# A nanobody against a Staphylococcaceae LOG family protein

The surface covered by this nanobody was mostly helical, with a short strand and neighbouring loops, and it mixed acidic side chains with exposed hydrophobic ones. It belonged to a LOG family protein from Staphylococcaceae.

Target sequence: MELGQACIALPGGPGTLEEITEVISWTGVGKNDSPCIFYNINSYYHPMENMYDDMVKNGFLTITDREKTLFSNSLDSIEEFISNYEKPVVRSYK

Starting nanobody: QVQLQESGGGLVQAGGSLRLSCAASGNIEIIYSLGWYRQAPGKEREFVAAISRRGYTDYADSVKGRFTISRDNAKNTVYLQMNSLKPEDTAVYYCASDVLGYWGQGTQVTVSS

Backbone model:
């Protein structure tokens, strides 16, 4: 997998969120197979992690689709996630 | 690296119960969910159940009400309690993270009539 096939959000403002959220939403409709990562330094993205997990709780996001997004502060973990990422089964409830 | 090891398979009579275990080790922080999949001879692998890190679960319709997936985060272990087993549940059962391509070696479950 090439680095250009992953979407990584560094700590940033609304523009960063708009960019990565758009990529994540394409995954839900089968138009994106790239892994998405929030680089969660100093727990900056913890509120976003909670929001995505709440989407799963409320049925707005399947467990399988949620698994395609990683929240981590470890570059080694991020690298392993990207290198092991495989095309998911395209079956989700909307 | 993540390693997944299943255990608990075996031979059981119809109507019986088995409990499968899946122990995860290695860099498990990257695993949001683990699931159980099964494959009978000559058939495609099919989804059975999944559980998220937060405890949210999903089940295939064919096992709802009979199978229960759970996890023990302290042991990094996921369980599949299989009750009211039927011969059609006979398969090799795999623990997996499908998105990341981590699969266990499988454990055989055989349900005799």
């Amino acid at each position: 997998m090439e680095l250009g096939q992953a979407c990584i959000a560094l700590p940033g403002g609304p523009g960063t969120l708009e960019e990565i959220t758009e990529v994540i939403s394409w995954t839900g409709v089968g138009k994106n197979d790239s892994p998405c990562i929030f680089y969660n330094i100093n727990s900056y993205y913890h509120p976003m992690e909670n929001m995505y997990d709440d989407m799963v709780k409320n049925g707005f996001l399947t467990i399988t689709d949620r698994e395609k997004t990683l929240f981590s502060n470890s570059l080694d973990s991020i690298e392993e996630f990207i290198s092991n990422y495989e095309k998911p089964v395209v079956r989700s409830y909307k | 690296q993540v390693q997944l090891q299943e255990s608990g398979g075996g031979l059981v009579q119809a109507g019986g119960s088995l409990r499968l275990s899946c122990a995860a080790s290695g860099n498990i922080e990257i695993i949001y969910s683990l699931g159980w999949y099964r494959q009978a001879p000559g058939k495609e692998r099919e989804f059975v159940a999944a559980i998220s890190r937060r405890g949210y679960t999903d089940y295939a319709d064919s096992v709802k009400g009979r199978f229960t997936i759970s996890r023990d985060n302290a042991k990094n272990t996921v369980y599949l309690q299989m009750n009211s087993l039927k011969p059609e549940d006979t398969a090799v059962y795999y623990c997996a993270s499908d998105v990341l391509g981590y699969w266990g070696q499988g454990t055989q479950v055989t349900v005799s009539s």

All structures and binding effects described here were computed, not measured at the bench. Numbering runs sequentially along each chain and follows no antibody scheme.

In the starting model, I30 of CDR1 lay against target L70, S77, E80 and F81. R54 of CDR2 formed a salt bridge with target D53, while V99 and L100 of CDR3 sat around target Y85. A script chose the swaps, and each variant was built on the running best and compared with it.

## 1. D98R

Reversing a CDR3 charge with D98R left computed binding about where it was. Both aspartate and arginine only grazed target E67 and E86, probably too loosely for the charge to matter. The starting design remained the running best.

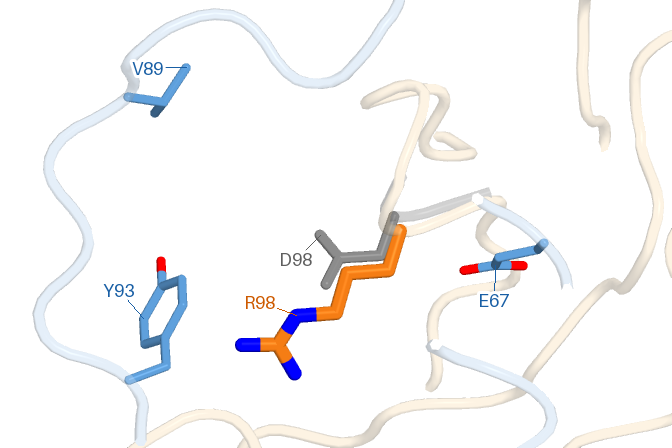
D98R near target E67, V89 and Y93, with the old side chain in gray, the new one in orange and target residues in blue. Each close-up shows one of several predicted models, with close polar atoms joined by dashes; only those that persist from model to model count as bonds in the text.

## 2. S97L+Y102F

The CDR3 pair S97L+Y102F was predicted to be tolerated, without a gain, and was not kept. Leucine replaced the serine's hydrogen bond to target E67 with packing. Phenylalanine still rested on target N84 but, lacking the hydroxyl, lost the hydrogen bonds to E80 and N84. Those bonds were either dispensable or offset by the new packing.

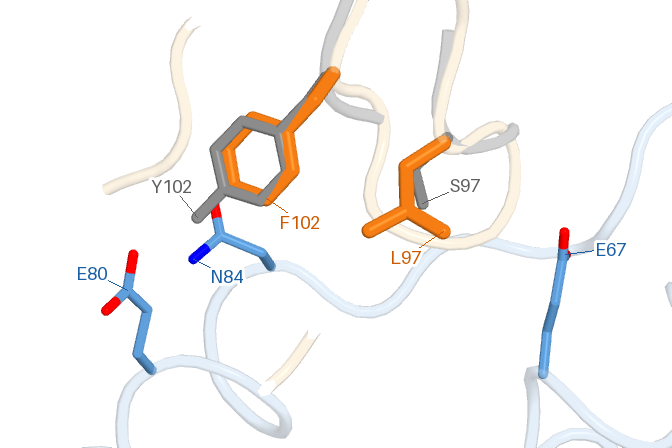
S97L+Y102F with target E67, E80 and N84.

## 3. Y56R+S97Y

With Y56R+S97Y, in CDR2 and CDR3, computed binding went down sharply. Binder Y56 had lain against target V56 and K57, and S97 had hydrogen-bonded to target E67. The variant could not be placed reliably, so repulsion between the arginine and K57, or crowding by the new tyrosine, remained conjecture. Both swaps were dropped.

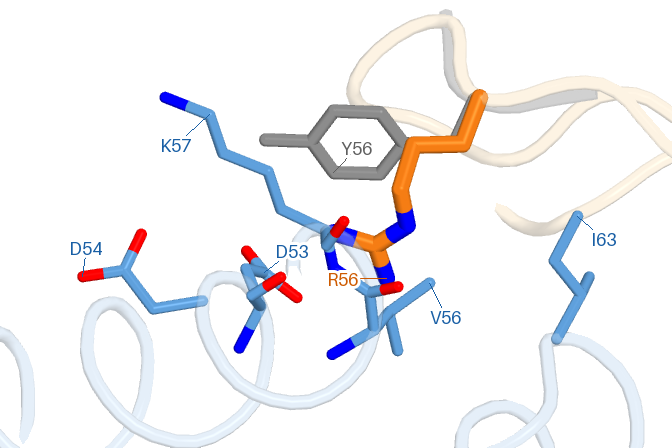
Y56R, with the variant overlaid on the earlier design's pose, beside target D53, D54, V56, K57 and I63.

## 4. S33P

S33P in CDR1 was level with the running best by the score and was set aside. Proline has no hydroxyl to donate, and it leaned on target E67 where serine had made a hydrogen bond. Binder R53 gained a backbone hydrogen bond to E67, perhaps compensating for this loss and for reduced packing by binder N27, E29 and Y32.

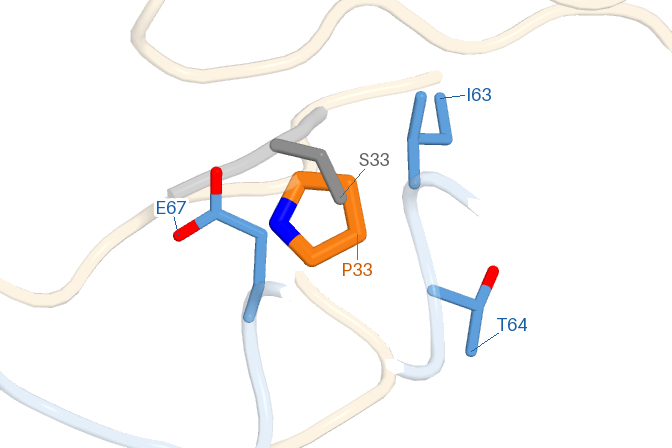
S33P beside target I63, T64 and E67.

## 5. E29L+Y32Q

The CDR1 variant E29L+Y32Q was predicted to bind worse and was discarded. E29 had hydrogen-bonded to target S77, whereas leucine merely brushed L70. Y32 had bonded to target D53 and spread its ring over I63, R66 and E67, while glutamine reached only E67 and L70. Either loss could have been responsible, and a new contact between binder A50 and target I63 evidently did not compensate.

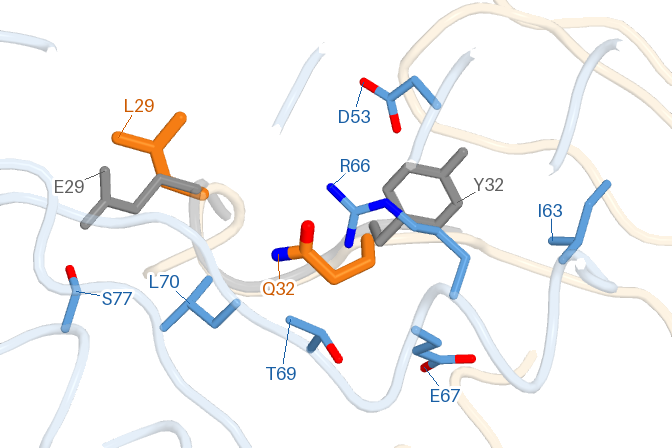
E29L+Y32Q among target D53, I63, R66, E67, T69, L70 and S77.

## 6. G101L

Adding a CDR3 side chain through G101L made little difference to predicted binding. Glycine had hardly reached target N84 and E86; leucine contacted both and made a main-chain hydrogen bond with N84. Elsewhere, binder D98 engaged target T64, but binder R54 lost its hydrogen bond to target N50. The extra contacts brought no net benefit, and glycine stayed.

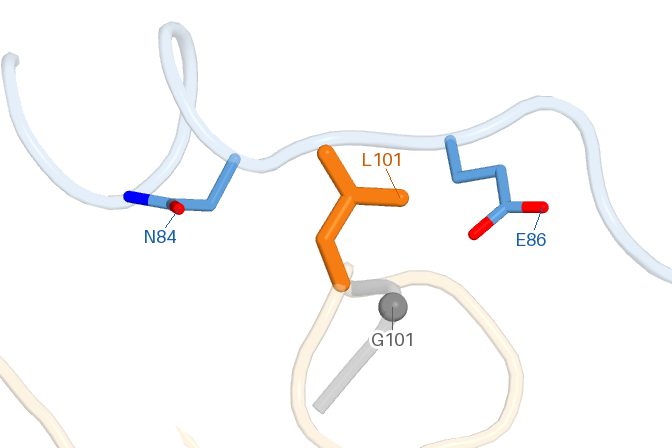
G101L with target N84 and E86.

## 7. I30D+G101T

The modelled interface deteriorated with I30D+G101T, in CDR1 and CDR3, and neither swap was retained. There was no trustworthy geometry for the new residues. G101 had been peripheral, but I30 had covered a patch including target L70 and F81, next to E80. An aspartate there would plausibly pay for both desolvation and charge repulsion, although the threonine could also have contributed.

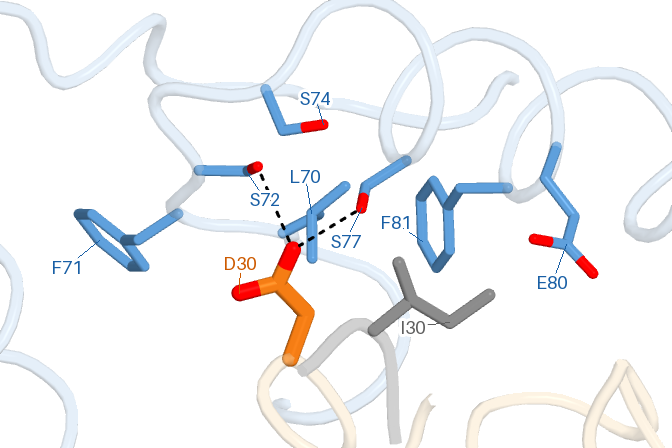
I30D with target L70, F71, S72, S74, S77, E80 and F81.

## 8. D58A

D58A in CDR2 was predicted to be neutral. Aspartate and alanine alike made only glancing contact with target I63, so there was apparently little to lose or gain. The running best was unchanged.

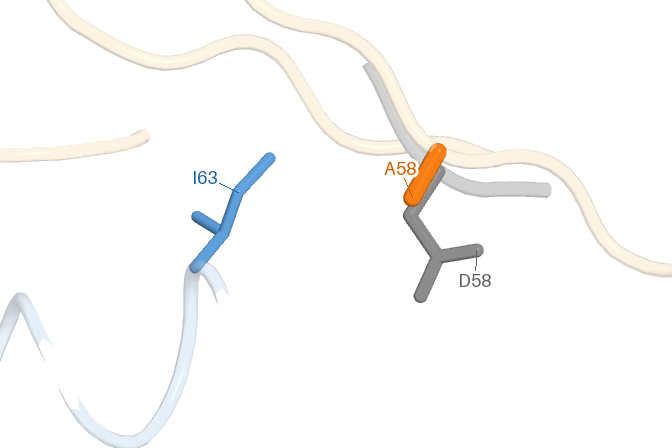
D58A near target I63.

## 9. V99L

With V99L in CDR3, computed binding went up by a large margin. Leucine kept the valine's contacts with target E67, K68 and Y85, as well as the main-chain hydrogen bond with E86, and extended to P88. Binder Y32 also gained packing against target D53, while binder Y102 lost its packing against N84.

The longer side chain probably filled the space between the tyrosine ring and the aliphatic stems of the charged residues more completely. This variant became the running best.

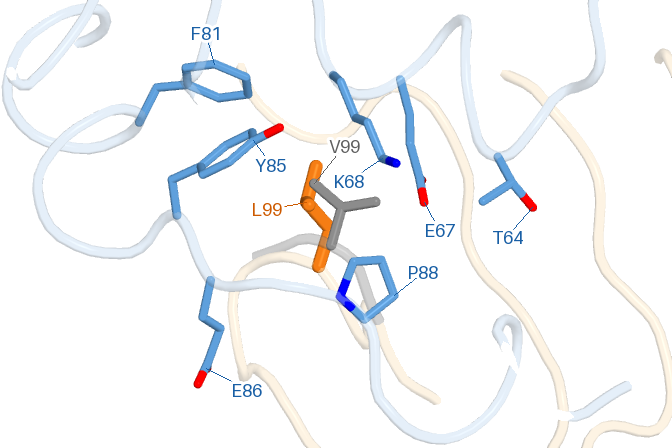
V99L among target T64, E67, K68, F81, Y85, E86 and P88.

## 10. A50Y+G101R

A50Y+G101R, in CDR2 and CDR3, was inferior by the score and was not carried forward. Position 50 stayed marginal, skimming target T64 instead of I63. G101, which in this background made a backbone hydrogen bond to target E86, gave way to an arginine that formed a salt bridge with E86 and bonded to the backbone of S83 and N84. These attractive contacts did not explain the decline.

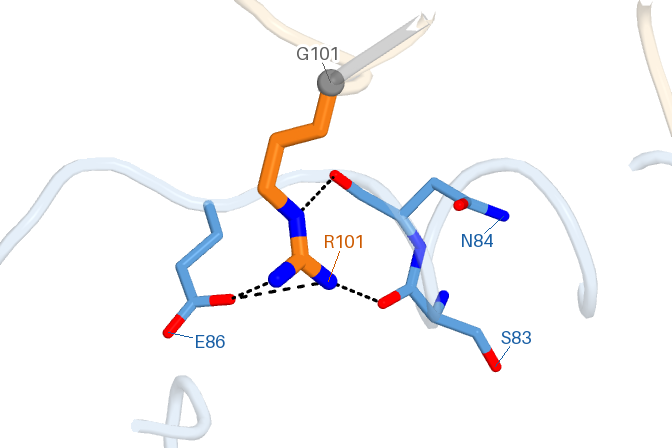
G101R beside target S83, N84 and E86.

## 11. Y56D+D98R

Y56D+D98R, in CDR2 and CDR3, was predicted to bind better and became the running best. The contacts gave no clear reason. Binder D56 still touched target V56 but lost the tyrosine's contact with K57. D98 had by now been resting on target P88 and bonding to the backbone of V89 and V90, whereas R98 found no stable partner. Binder Y32 also let go of target D53.

Longer-range electrostatics may have helped, with D56 near target K57 and R98 near acidic residues. D98R alone had been neutral, but that was before V99L, so neither swap could be given sole credit.

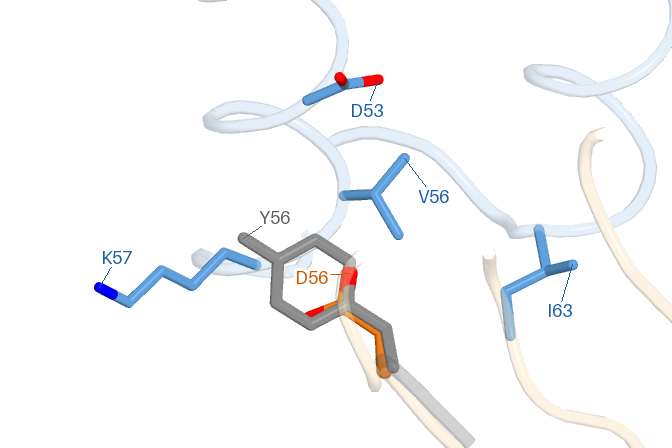
Y56D with target D53, V56, K57 and I63.

## 12. S33A

Removing a CDR1 hydroxyl with S33A had no appreciable effect on computed binding. The hydrogen bond to target E67 disappeared, and alanine scarcely reached I63 or E67. As with proline, this suggested that the bond was worth little, perhaps because water could serve the glutamate equally well. Serine was retained.

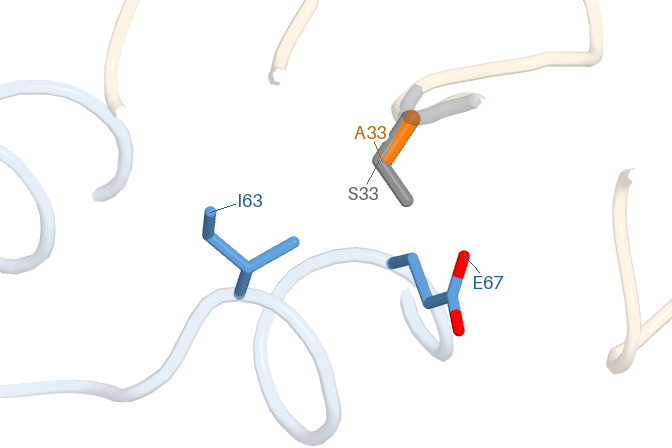
S33A beside target I63 and E67.

## 13. I30L+L99M

I30L+L99M, in CDR1 and CDR3, was predicted to be severely damaging and was rejected. L30 touched the same target residues as isoleucine had. M99 preserved the main-chain bond with target E86 and added packing there, but lost the contact with F81 that L99 made in the running best. Both swaps conserved hydrophobicity, so altered branching or methionine's flexibility seemed the likelier cause, though their effects could not be separated.

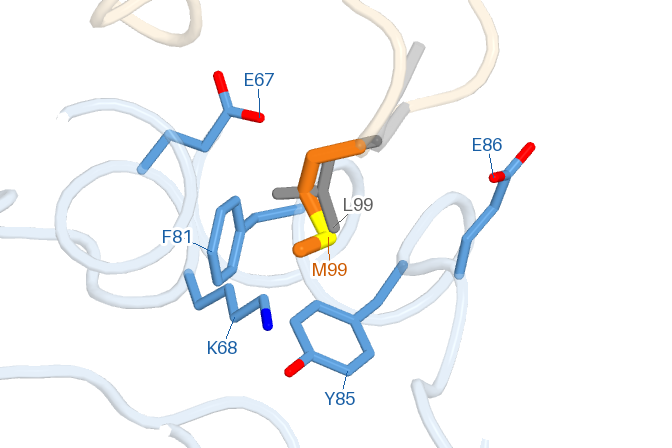
L99M among target E67, K68, F81, Y85 and E86.

## 14. I30F

Computed binding went down with the single CDR1 swap I30F. The ring met the same target residues, L70, S77, E80 and F81, but other contacts suffered. Binder N27 lost its hydrogen bond to target E80, and binder E29 and S52 stopped packing against target S77 and I63, respectively. The bulkier side chain may have nudged the nanobody out of its seat, and isoleucine stayed.

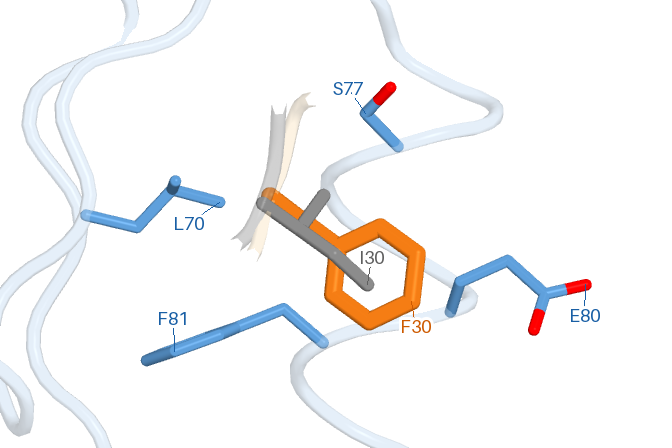
I30F against target L70, S77, E80 and F81.

## 15. I28T+S33A

The CDR1 pair I28T+S33A was about equal to the running best by the score and was not adopted. Neither isoleucine nor threonine at position 28 engaged the target consistently. Alanine again gave up the bond to target E67, and binder Y32 slipped off target I63, at no evident cost.

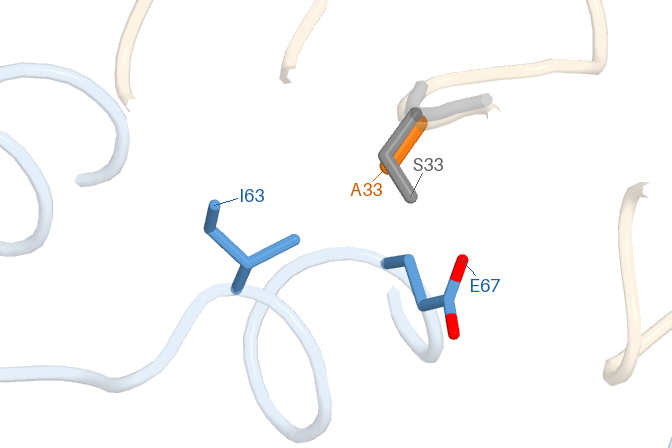
S33A, from I28T+S33A, with target I63 and E67.

## 16. S33A+R98K

The modelled interface neither improved nor deteriorated with S33A+R98K, in CDR1 and CDR3. Losing the serine's bond to target E67 was again tolerated. Lysine preserved the positive charge of the unengaged arginine and only skirted target K87. The running best stood.

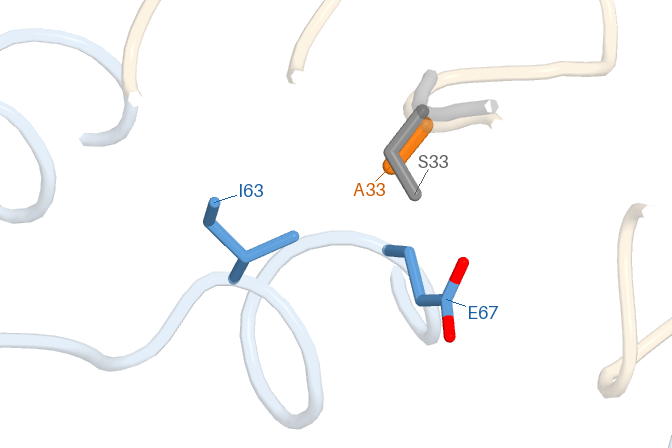
S33A, from S33A+R98K, with target I63 and E67.

## The overall best and what the target favored

The best design came from variant 11 and carried Y56D+D98R+V99L. It was predicted to bind far better than the start, with moderate confidence in the modelled interface.

Final sequence: QVQLQESGGGLVQAGGSLRLSCAASGNIEIIYSLGWYRQAPGKEREFVAAISRRGDTDYADSVKGRFTISRDNAKNTVYLQMNSLKPEDTAVYYCASRLLGYWGQGTQVTVSS

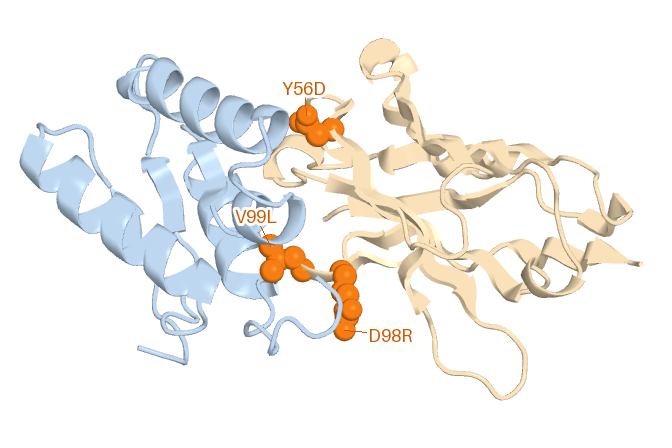
The whole final complex, with the target in pale blue, the binder in pale orange and side chains that differ from the start as orange spheres.

The predictions favored well-fitted aliphatic side chains at two binder positions. Leucine at 99, lying against target E67, K68, F81 and Y85 with its backbone bonded to E86, gave the only gain traceable to a single swap. Isoleucine at 30 suited the patch around target L70 and F81. Every variant that replaced it was predicted to bind worse, although only phenylalanine was tested alone.

Around these, binder Y32 covered target I63, R66 and E67, and binder L100 lay on target F81 and N84. The binder's polar N27, E29 and Y102 supplied hydrogen bonds along target S72, S77, E80 and N84, while its R53 and R54 paired with target E49 and D53. None of these was probed individually. The combination of D56 and R98 was favored for reasons the contacts left unclear, and binder positions 28, 33 and 58 tolerated the swaps tried.

On this surface, the predictions argued against an aromatic ring at position 30 and, less directly, against a charge there, methionine at 99, or giving up E29 and Y32 together. They also disfavored Y56R+S97Y and A50Y+G101R, each of which put a tyrosine in place of a small residue. Above all, they favored a close hydrophobic fit at 30 and 99 over extra polar contacts at the rim.